The starting design was a 67-residue helical minibinder against a phosphoribosyltransferase domain-containing protein from Ligilactobacillus.

Target sequence: MLYNKALYVYQNDLMKSYFERYKFLGDYYLRKVFQREFEHFIYRNFPAKEWQYVPIPVSKQTFAVRKFNQVTGLVEHLPLKQYLSVKSETKEIQSHKNRFERLNTTQLFSCDAKLNLQLSKILLIDDIYTTGTTLYHAQKLMQQAGAQEIRSVTLAR

Starting design: MTSDEFLDFLARSVREEDSPREALELLRAIKEFLRELGLDSEALEEAYEKFSEMEEELEEEVEEEER

Structure prediction before any mutation:
Amino acid sequence: MLYNKALYVYQNDLMKSYFERYKFLGDYYLRKVFQREFEHFIYRNFPAKEWQYVPIPVSKQTFAVRKFNQVTGLVEHLPLKQYLSVKSETKEIQSHKNRFERLNTTQLFSCDAKLNLQLSKILLIDDIYTTGTTLYHAQKLMQQAGAQEIRSVTLAR
Amino acid sequence: MTSDEFLDFLARSVREEDSPREALELLRAIKEFLRELGLDSEALEEAYEKFSEMEEELEEEVEEEER
Repeated sequence: MLYNKALYVYQNDLMKSYFERYKFLGDYYLRKVFQREFEHFIYRNFPAKEWQYVPIPVSKQTFAVRKFNQVTGLVEHLPLKQYLSVKSETKEIQSHKNRFERLNTTQLFSCDAKLNLQLSKILLIDDIYTTGTTLYHAQKLMQQAGAQEIRSVTLAR
Repeated sequence: MTSDEFLDFLARSVREEDSPREALELLRAIKEFLRELGLDSEALEEAYEKFSEMEEELEEEVEEEER
């Protein structure tokens, strides 16, 4: 499985309620509380001179309602690489996929087919690590693009 | 982290914000968060009052900075 490092491993109900207000009720200013510590945690453990920072995207539908990506809001001062997009629910390009890829999973994300990440170290950034499924789908695309090493970091798990 | 520790963390985060304007907006968002929870404990009521005092101080700082 994909390596993951989280800033917070346990959180209280008040802290969870605070984050939920930010994420689901769209109170964008609330991000600033976590932003400084999370950005510092990332820089300290995964220096920008060594790692490319790739945030997990939100769908167009989510963005239209929420007006922001909650992940990029937490790390807006980092040099982010927007390599990933959420797949359209109805769009599927099957002509370029082999049988193995179709049998393994329904891929959640897409990226530019010409993306070449050889010799790159990729840090995937998300807000909460639960089962790791979201990060696994992103990892597969970064591997297919040739990334040398892939790790992940989250605000909480 | 306990709820009291988280409330202290929120207060510290406001004071560490470099821009008085941004600190004020963050503080107002925090106060609204606390108010919508219902202020149903002594700790939450005390925190809300503390943040109200901080808000008055920040409003003065913002006025001085923007003059």

The binder laid its first two helices across a largely helical patch of the target. Binder F6, F9, L10 and F33 covered a hydrophobic surface formed by target L14, M15, Y18, V33 and F34. At the edges, binder E22 and E36 made salt bridges with target K32 and R21. All structures and binding outcomes here are computed predictions, with no measurements behind them.

## Variant 1: positions 9, 18 and 36

The binding prediction for F to P at position 9, D to E at position 18 and E to D at position 36 was a large loss. No reliable pose emerged. Binder F9 had covered target V33, F34 and E37, and proline tends to disrupt a helix. Shortening binder E36 may also have strained its bridge to target R21, while loop residue 18 had no steady contact to lose.

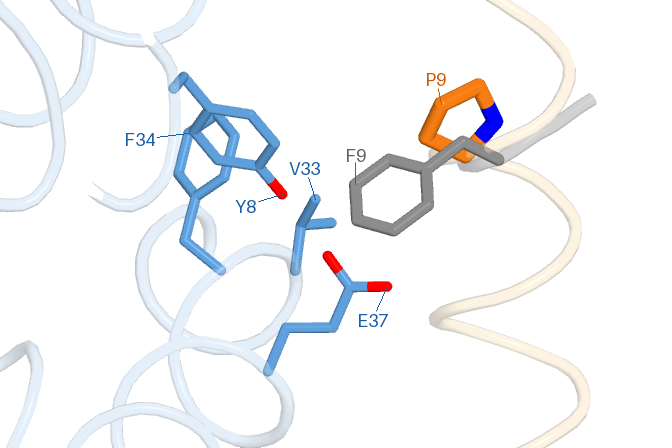
F to P at position 9, overlaid on the earlier pose near target V33, F34 and E37, with the old side chain gray, the new one orange and target residues blue. Each close-up shows one of several predicted models, with close polar atoms joined by dashes; the description keeps to bonds found in a majority of the models.

## Variant 2: position 25

The predicted outcome of E to Q at position 25 was essentially no change. Glutamine kept glutamate's packing against target Y29 and added a hydrogen bond to it. An exposed hydrogen bond may earn little because water already offers a similar one. The starting design stayed in place.

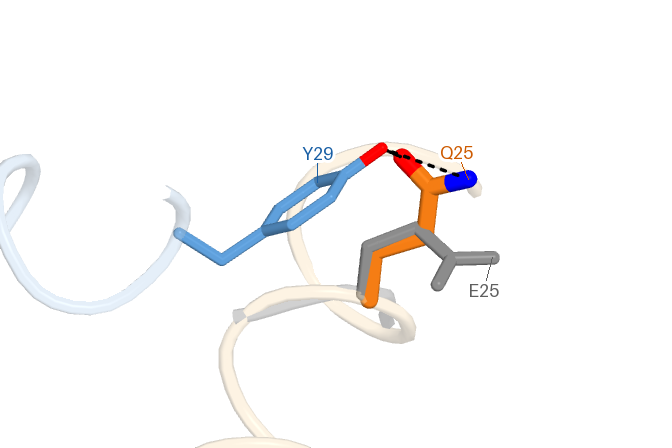
E to Q at position 25 beside target Y29.

## Variant 3: position 9

With F to M at position 9, the complex was predicted to form more readily. Methionine kept the contacts from the first helix to target V33 and F34 and gave up the one to E37. A flexible chain may fit this hydrophobic spot better than a rigid ring. This became the best design so far.

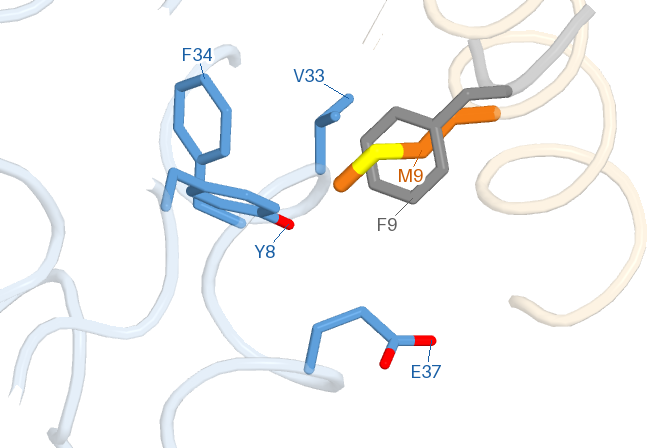
F to M at position 9 with target Y8, V33, F34 and E37.

## Variant 4: position 37

The variant with L to M at position 37, set against the best design so far, was predicted to be an equivalent binder. Leucine in the second helix had only grazed target L14 and S17, whereas methionine rested against both. The closer contact brought no evident benefit, and the edit was not kept.

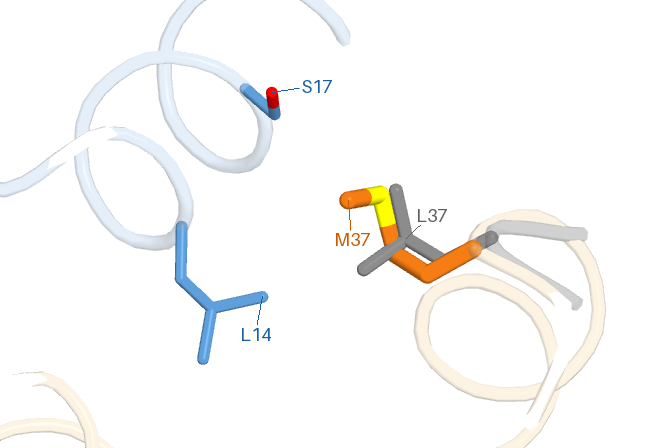
L to M at position 37 with target L14 and S17.

## Variant 5: positions 3, 6 and 40

With S to E at position 3, F to L at position 6 and D to P at position 40, the binder was predicted to hold the target far more loosely. Binder L6 still met target L14 and F34 but no longer reached M15 or Y18. Binder L7 and M9 also lost contact with target L14 and V33, respectively. Positions 3 and 40 had little or no contact either way. Thinner hydrophobic packing is a plausible cause, though no single edit can be blamed.

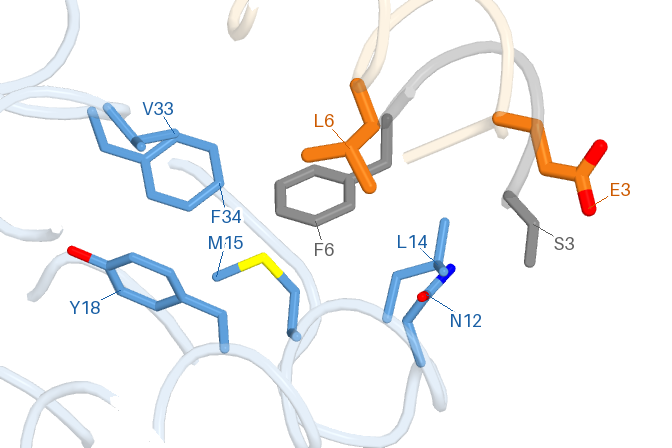
F to L at position 6 and S to E at position 3, near target N12, L14, M15, Y18 and F34.

## Variant 6: positions 6 and 17

Following F to M at position 6 and E to D at position 17, the complex showed severely impaired binding in the prediction. The model could not place the binder with confidence. Binder F6 had sat among target L14, M15, Y18 and F34, and loop residue E17 had formed a salt bridge with target K32. The altered packing, the shorter reach of aspartate, or both could have been responsible.

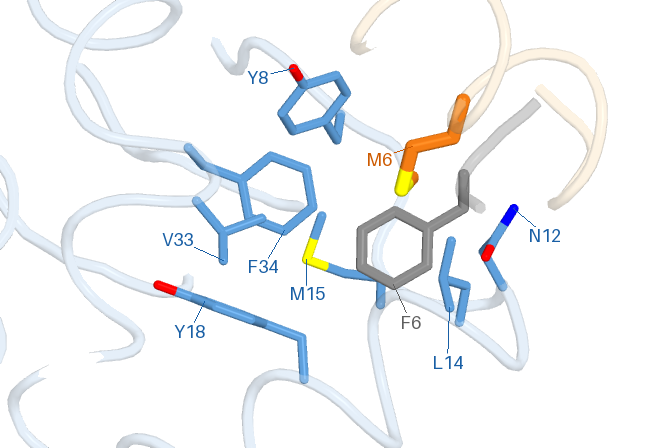
F to M at position 6 among target L14, M15, Y18 and F34.

## Variant 7: position 33

The computed binding call for F to L at position 33 was a loss. From the second helix, leucine kept target S17, Y18 and R21 and traded L14 for L30. Binder F6 also lost target Y18, and binder M9 lost target V33. In this design, the smaller side chain seemed to unsettle the packing of the first helix.

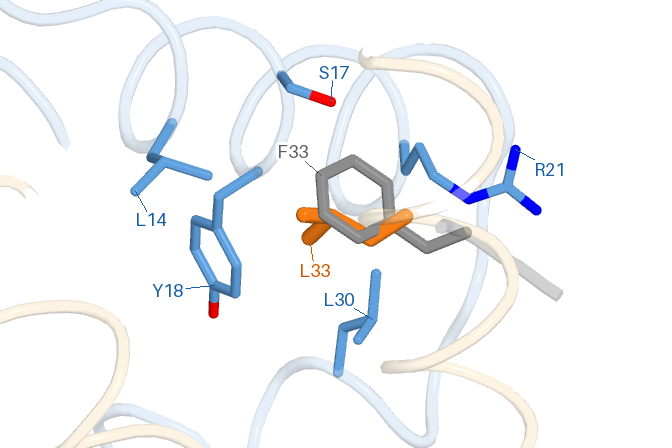
F to L at position 33 with target L14, S17, Y18, R21 and L30.

## Variant 8: positions 16, 26 and 44

The predicted outcome of E to D at position 16, L to Y at position 26 and L to E at position 44 was a large loss. No dependable pose was found. The edits shortened a salt-bridge partner of target R36, put a bulky ring where leucine had met target K32, and placed a charge where the third helix had touched target L14. Any of these could have hurt.

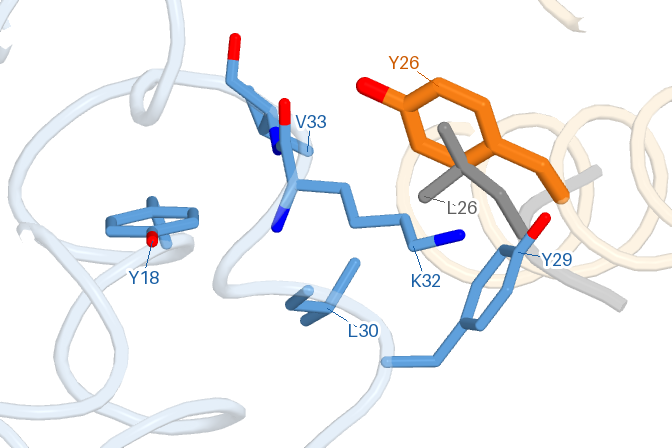
L to Y at position 26 near target Y29, L30, K32 and V33.

## Variant 9: positions 6 and 37

With F to L at position 6 and L to M at position 37, the complex was expected to form far less readily. Its pose was too uncertain to read. Both positions had bordered target L14. Since M37 alone had been neutral, suspicion fell on L6 in these surroundings, or on the pairing.

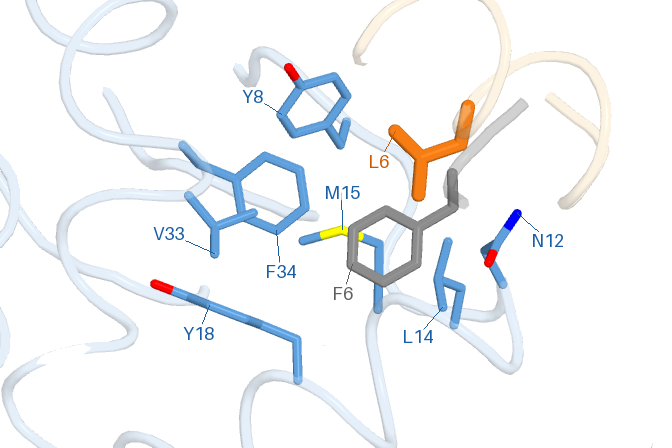
F to L at position 6 among target L14, M15, Y18 and F34.

## Variant 10: position 30

The variant with I to V at position 30 was predicted to be a much weaker binder. Isoleucine had only brushed target Y18, L30 and V33, and valine fell short of Y18. Binder L7, M9 and L10 also lost contact with target L14, V33 and Y18, respectively. Removing one methylene from the second helix thus affected the first, suggesting that I30 supported the surrounding packing.

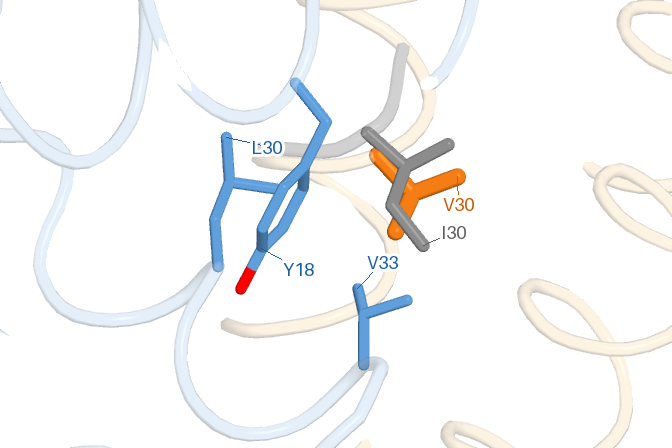
I to V at position 30 with target Y18, L30 and V33.

## Variant 11: positions 9, 10 and 33

With M to L at position 9, L to M at position 10 and F to L at position 33, the binder was predicted to grip the target far more tightly. Binder L9 held target V33 and F34 and added E37, while binder M10 kept target V33 and exchanged Y18 for L14. Binder L33 again traded target L14 for L30, and made a backbone hydrogen bond to target S17. Binder R12 gained a salt bridge with target E37.

L33 alone had been unfavorable, so its value apparently depended on its neighbors. M10 may have supplied the contact with target L14 that L33 gave up. All three edits were carried forward in the new best design so far.

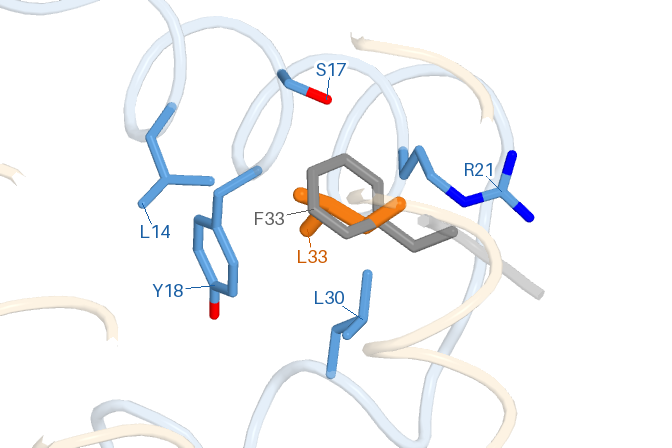
F to L at position 33 with target L14, S17, Y18, R21 and L30.

## Variant 12: positions 22, 29 and 34

Following E to V at position 22, A to L at position 29 and L to F at position 34, modelled binding was sharply impaired. Binder V22 settled against target Y29 and K32, and binder L29 reached beyond target L30 to D27 and Y29. Binder F34 lost leucine's faint contact with target L14, while binder L26 and L33 lost target K32 and L30, respectively. The added bulk may have displaced the second helix.

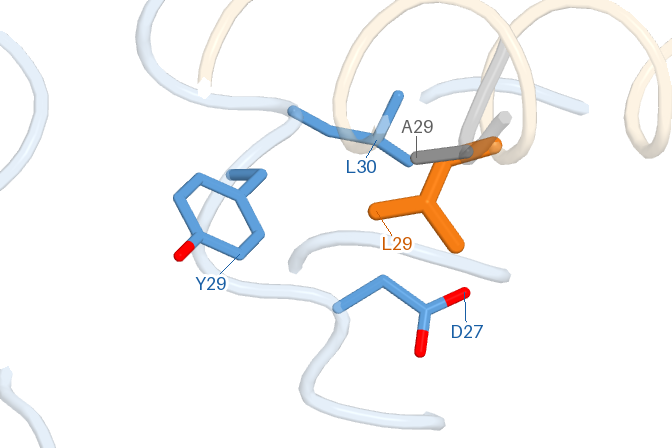
A to L at position 29 with target D27, Y29 and L30.

## Variant 13: positions 9, 13 and 33

The binding prediction for L to I at position 9, S to A at position 13 and L to M at position 33 was a loss. Binder I9 kept target F34 and picked up Y8 but left V33 and E37. Binder M33 lost target L30 and the hydrogen bond to S17, whereas A13 still met target V33. The contacts suggest that shape at positions 9 and 33 mattered beyond hydrophobicity.

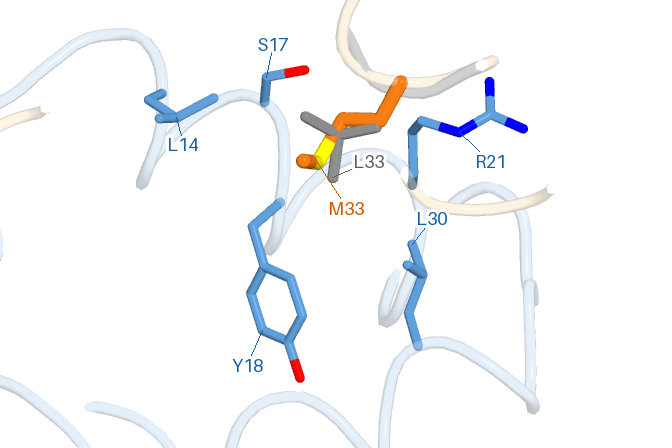
L to M at position 33 with target L14, S17, Y18, R21 and L30.

## Variant 14: position 13

The computed outcome of S to L at position 13 was a large loss. The binder had no credible placement. Serine in the first helix had lain against target V33, and there was probably too little room for leucine, however well its chemistry matched valine.

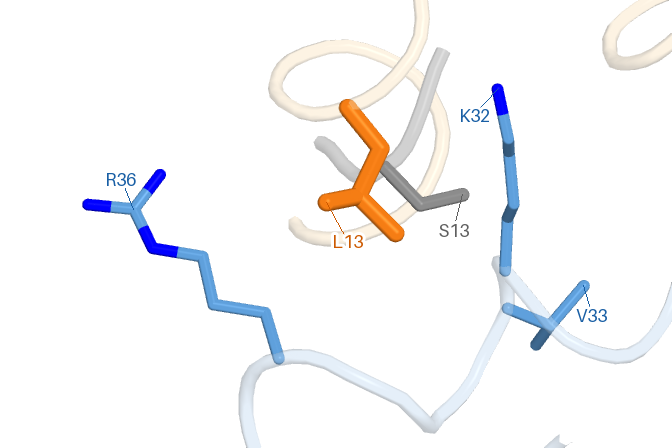
S to L at position 13 near target K32, V33 and R36.

## Variant 15: positions 7, 17 and 26

With L to Y at position 7, E to Q at position 17 and L to M at position 26, the complex was predicted to form much less readily. No trustworthy pose remained. Binder L7 had touched target L14, and binder E17 and L26 had both met target K32. Glutamine cannot keep the salt bridge to that lysine, but its effect could not be separated from the other edits.

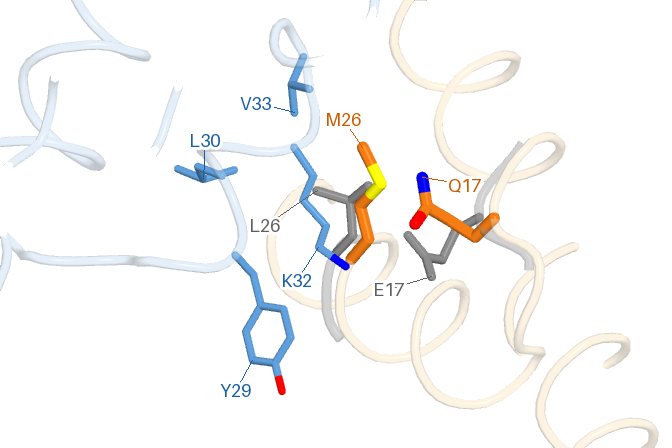
L to M at position 26 and E to Q at position 17, near target Y29, L30, K32 and V33.

## Variant 16: position 6

The variant with F to L at position 6, set against the best design so far, was predicted to be a stronger binder. Leucine retained target L14, M15 and F34 and gave up Y18, a change that does not itself explain the gain. Earlier variants containing L6 had fared badly, but they carried other edits and preceded the repacking at positions 9, 10 and 33. That new setting may have suited leucine better, and the edit was carried forward.

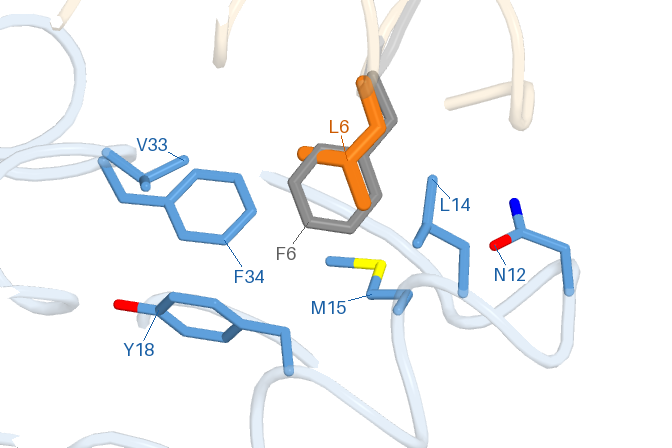
F to L at position 6 among target L14, M15, Y18 and F34.

## Variant 17: positions 29 and 32

With A to S at position 29 and E to Q at position 32, the binder was expected to hold the target more tightly. Serine kept alanine's contact with target L30 and added a hydrogen bond to D27, supplying a polar partner with little extra bulk. Binder Q32 lay against target R21 as glutamate had. Binder E36 gained packing on that arginine as binder L33 left it. Neither edit was tested alone, and both joined the best design so far.

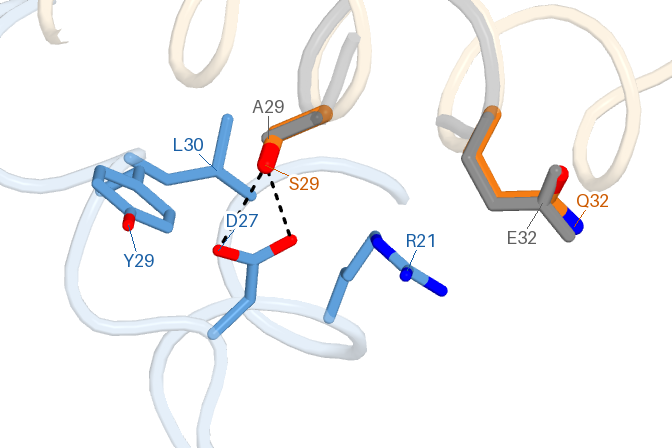
A to S at position 29 and E to Q at position 32, with target R21, D27, Y29 and L30.

## Variant 18: positions 13 and 25

Following S to I at position 13 and E to W at position 25, predicted binding was greatly impaired. The new side chains still met target V33 and Y29, respectively, but binder L9, M10 and E16 lost their packing on target V33, L14 and R36. Those losses lay along the first helix, which suggests crowding at position 13, although tryptophan may have contributed.

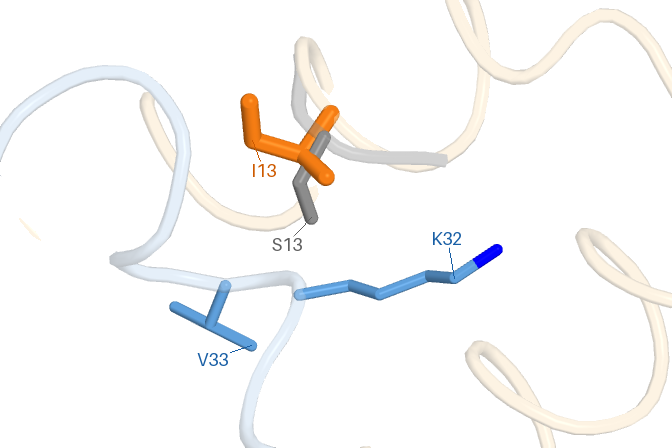
S to I at position 13 with target K32 and V33.

## Variant 19: position 25

The computed binding call for E to F at position 25 was no appreciable change. Phenylalanine rested on target Y29 as glutamate had. Like glutamine earlier, it offered no advantage at this apparently tolerant position, and it was not kept.

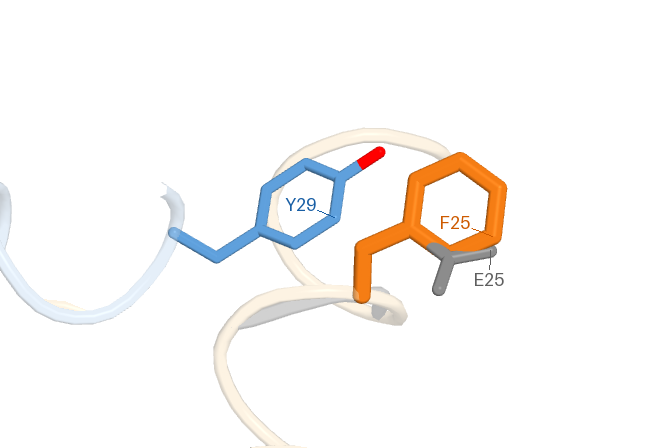
E to F at position 25 beside target Y29.

## What the target wants

The best design overall was variant 17, which differed from the start by L6, L9, M10, S29, Q32 and L33. It was predicted to bind far better than the starting design, with a confidently modelled interface.

Final design: MTSDELLDLMARSVREEDSPREALELLRSIKQLLRELGLDSEALEEAYEKFSEMEEELEEEVEEEER

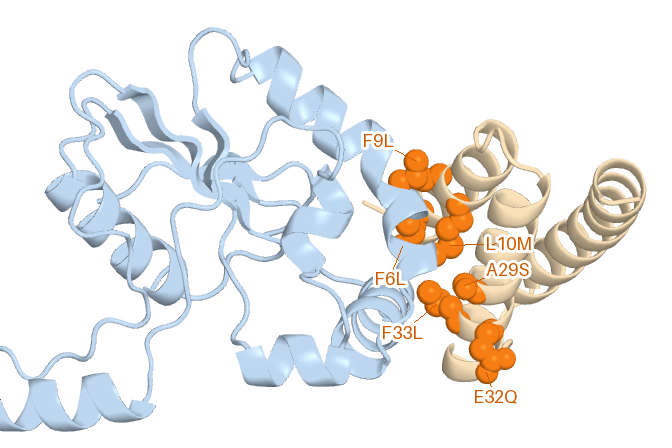
The final complex, with the target pale blue, the binder pale orange and side chains that differ from the start as orange spheres.

The predictions favor a close-fitting aliphatic core over target L14, M15, Y18, L30, V33 and F34. Binder L6, L9, M10 and L33 carried that core, supported by L7, L26 and I30. These residues are best chosen as a set, since leucine at positions 6 and 33 appeared in both gains and losses.

Around the core, the favored design kept small side chains at position 13, against target V33, and at position 29, where serine could hydrogen-bond to target D27. Its rim paired binder R12, E16, E17 and E36 with target E37, R36, K32 and R21, respectively, and placed Q32 beside target R21. Position 25 tolerated glutamine or phenylalanine, and position 37 tolerated methionine.

The clearest things to avoid, by these predictions, are a bulky side chain at position 13 and a shorter one at position 30. Proline in the first helix, extra bulk at positions 26 or 29, and shortened or neutralized salt-bridge partners also look unfavorable, though each was tested only alongside other edits.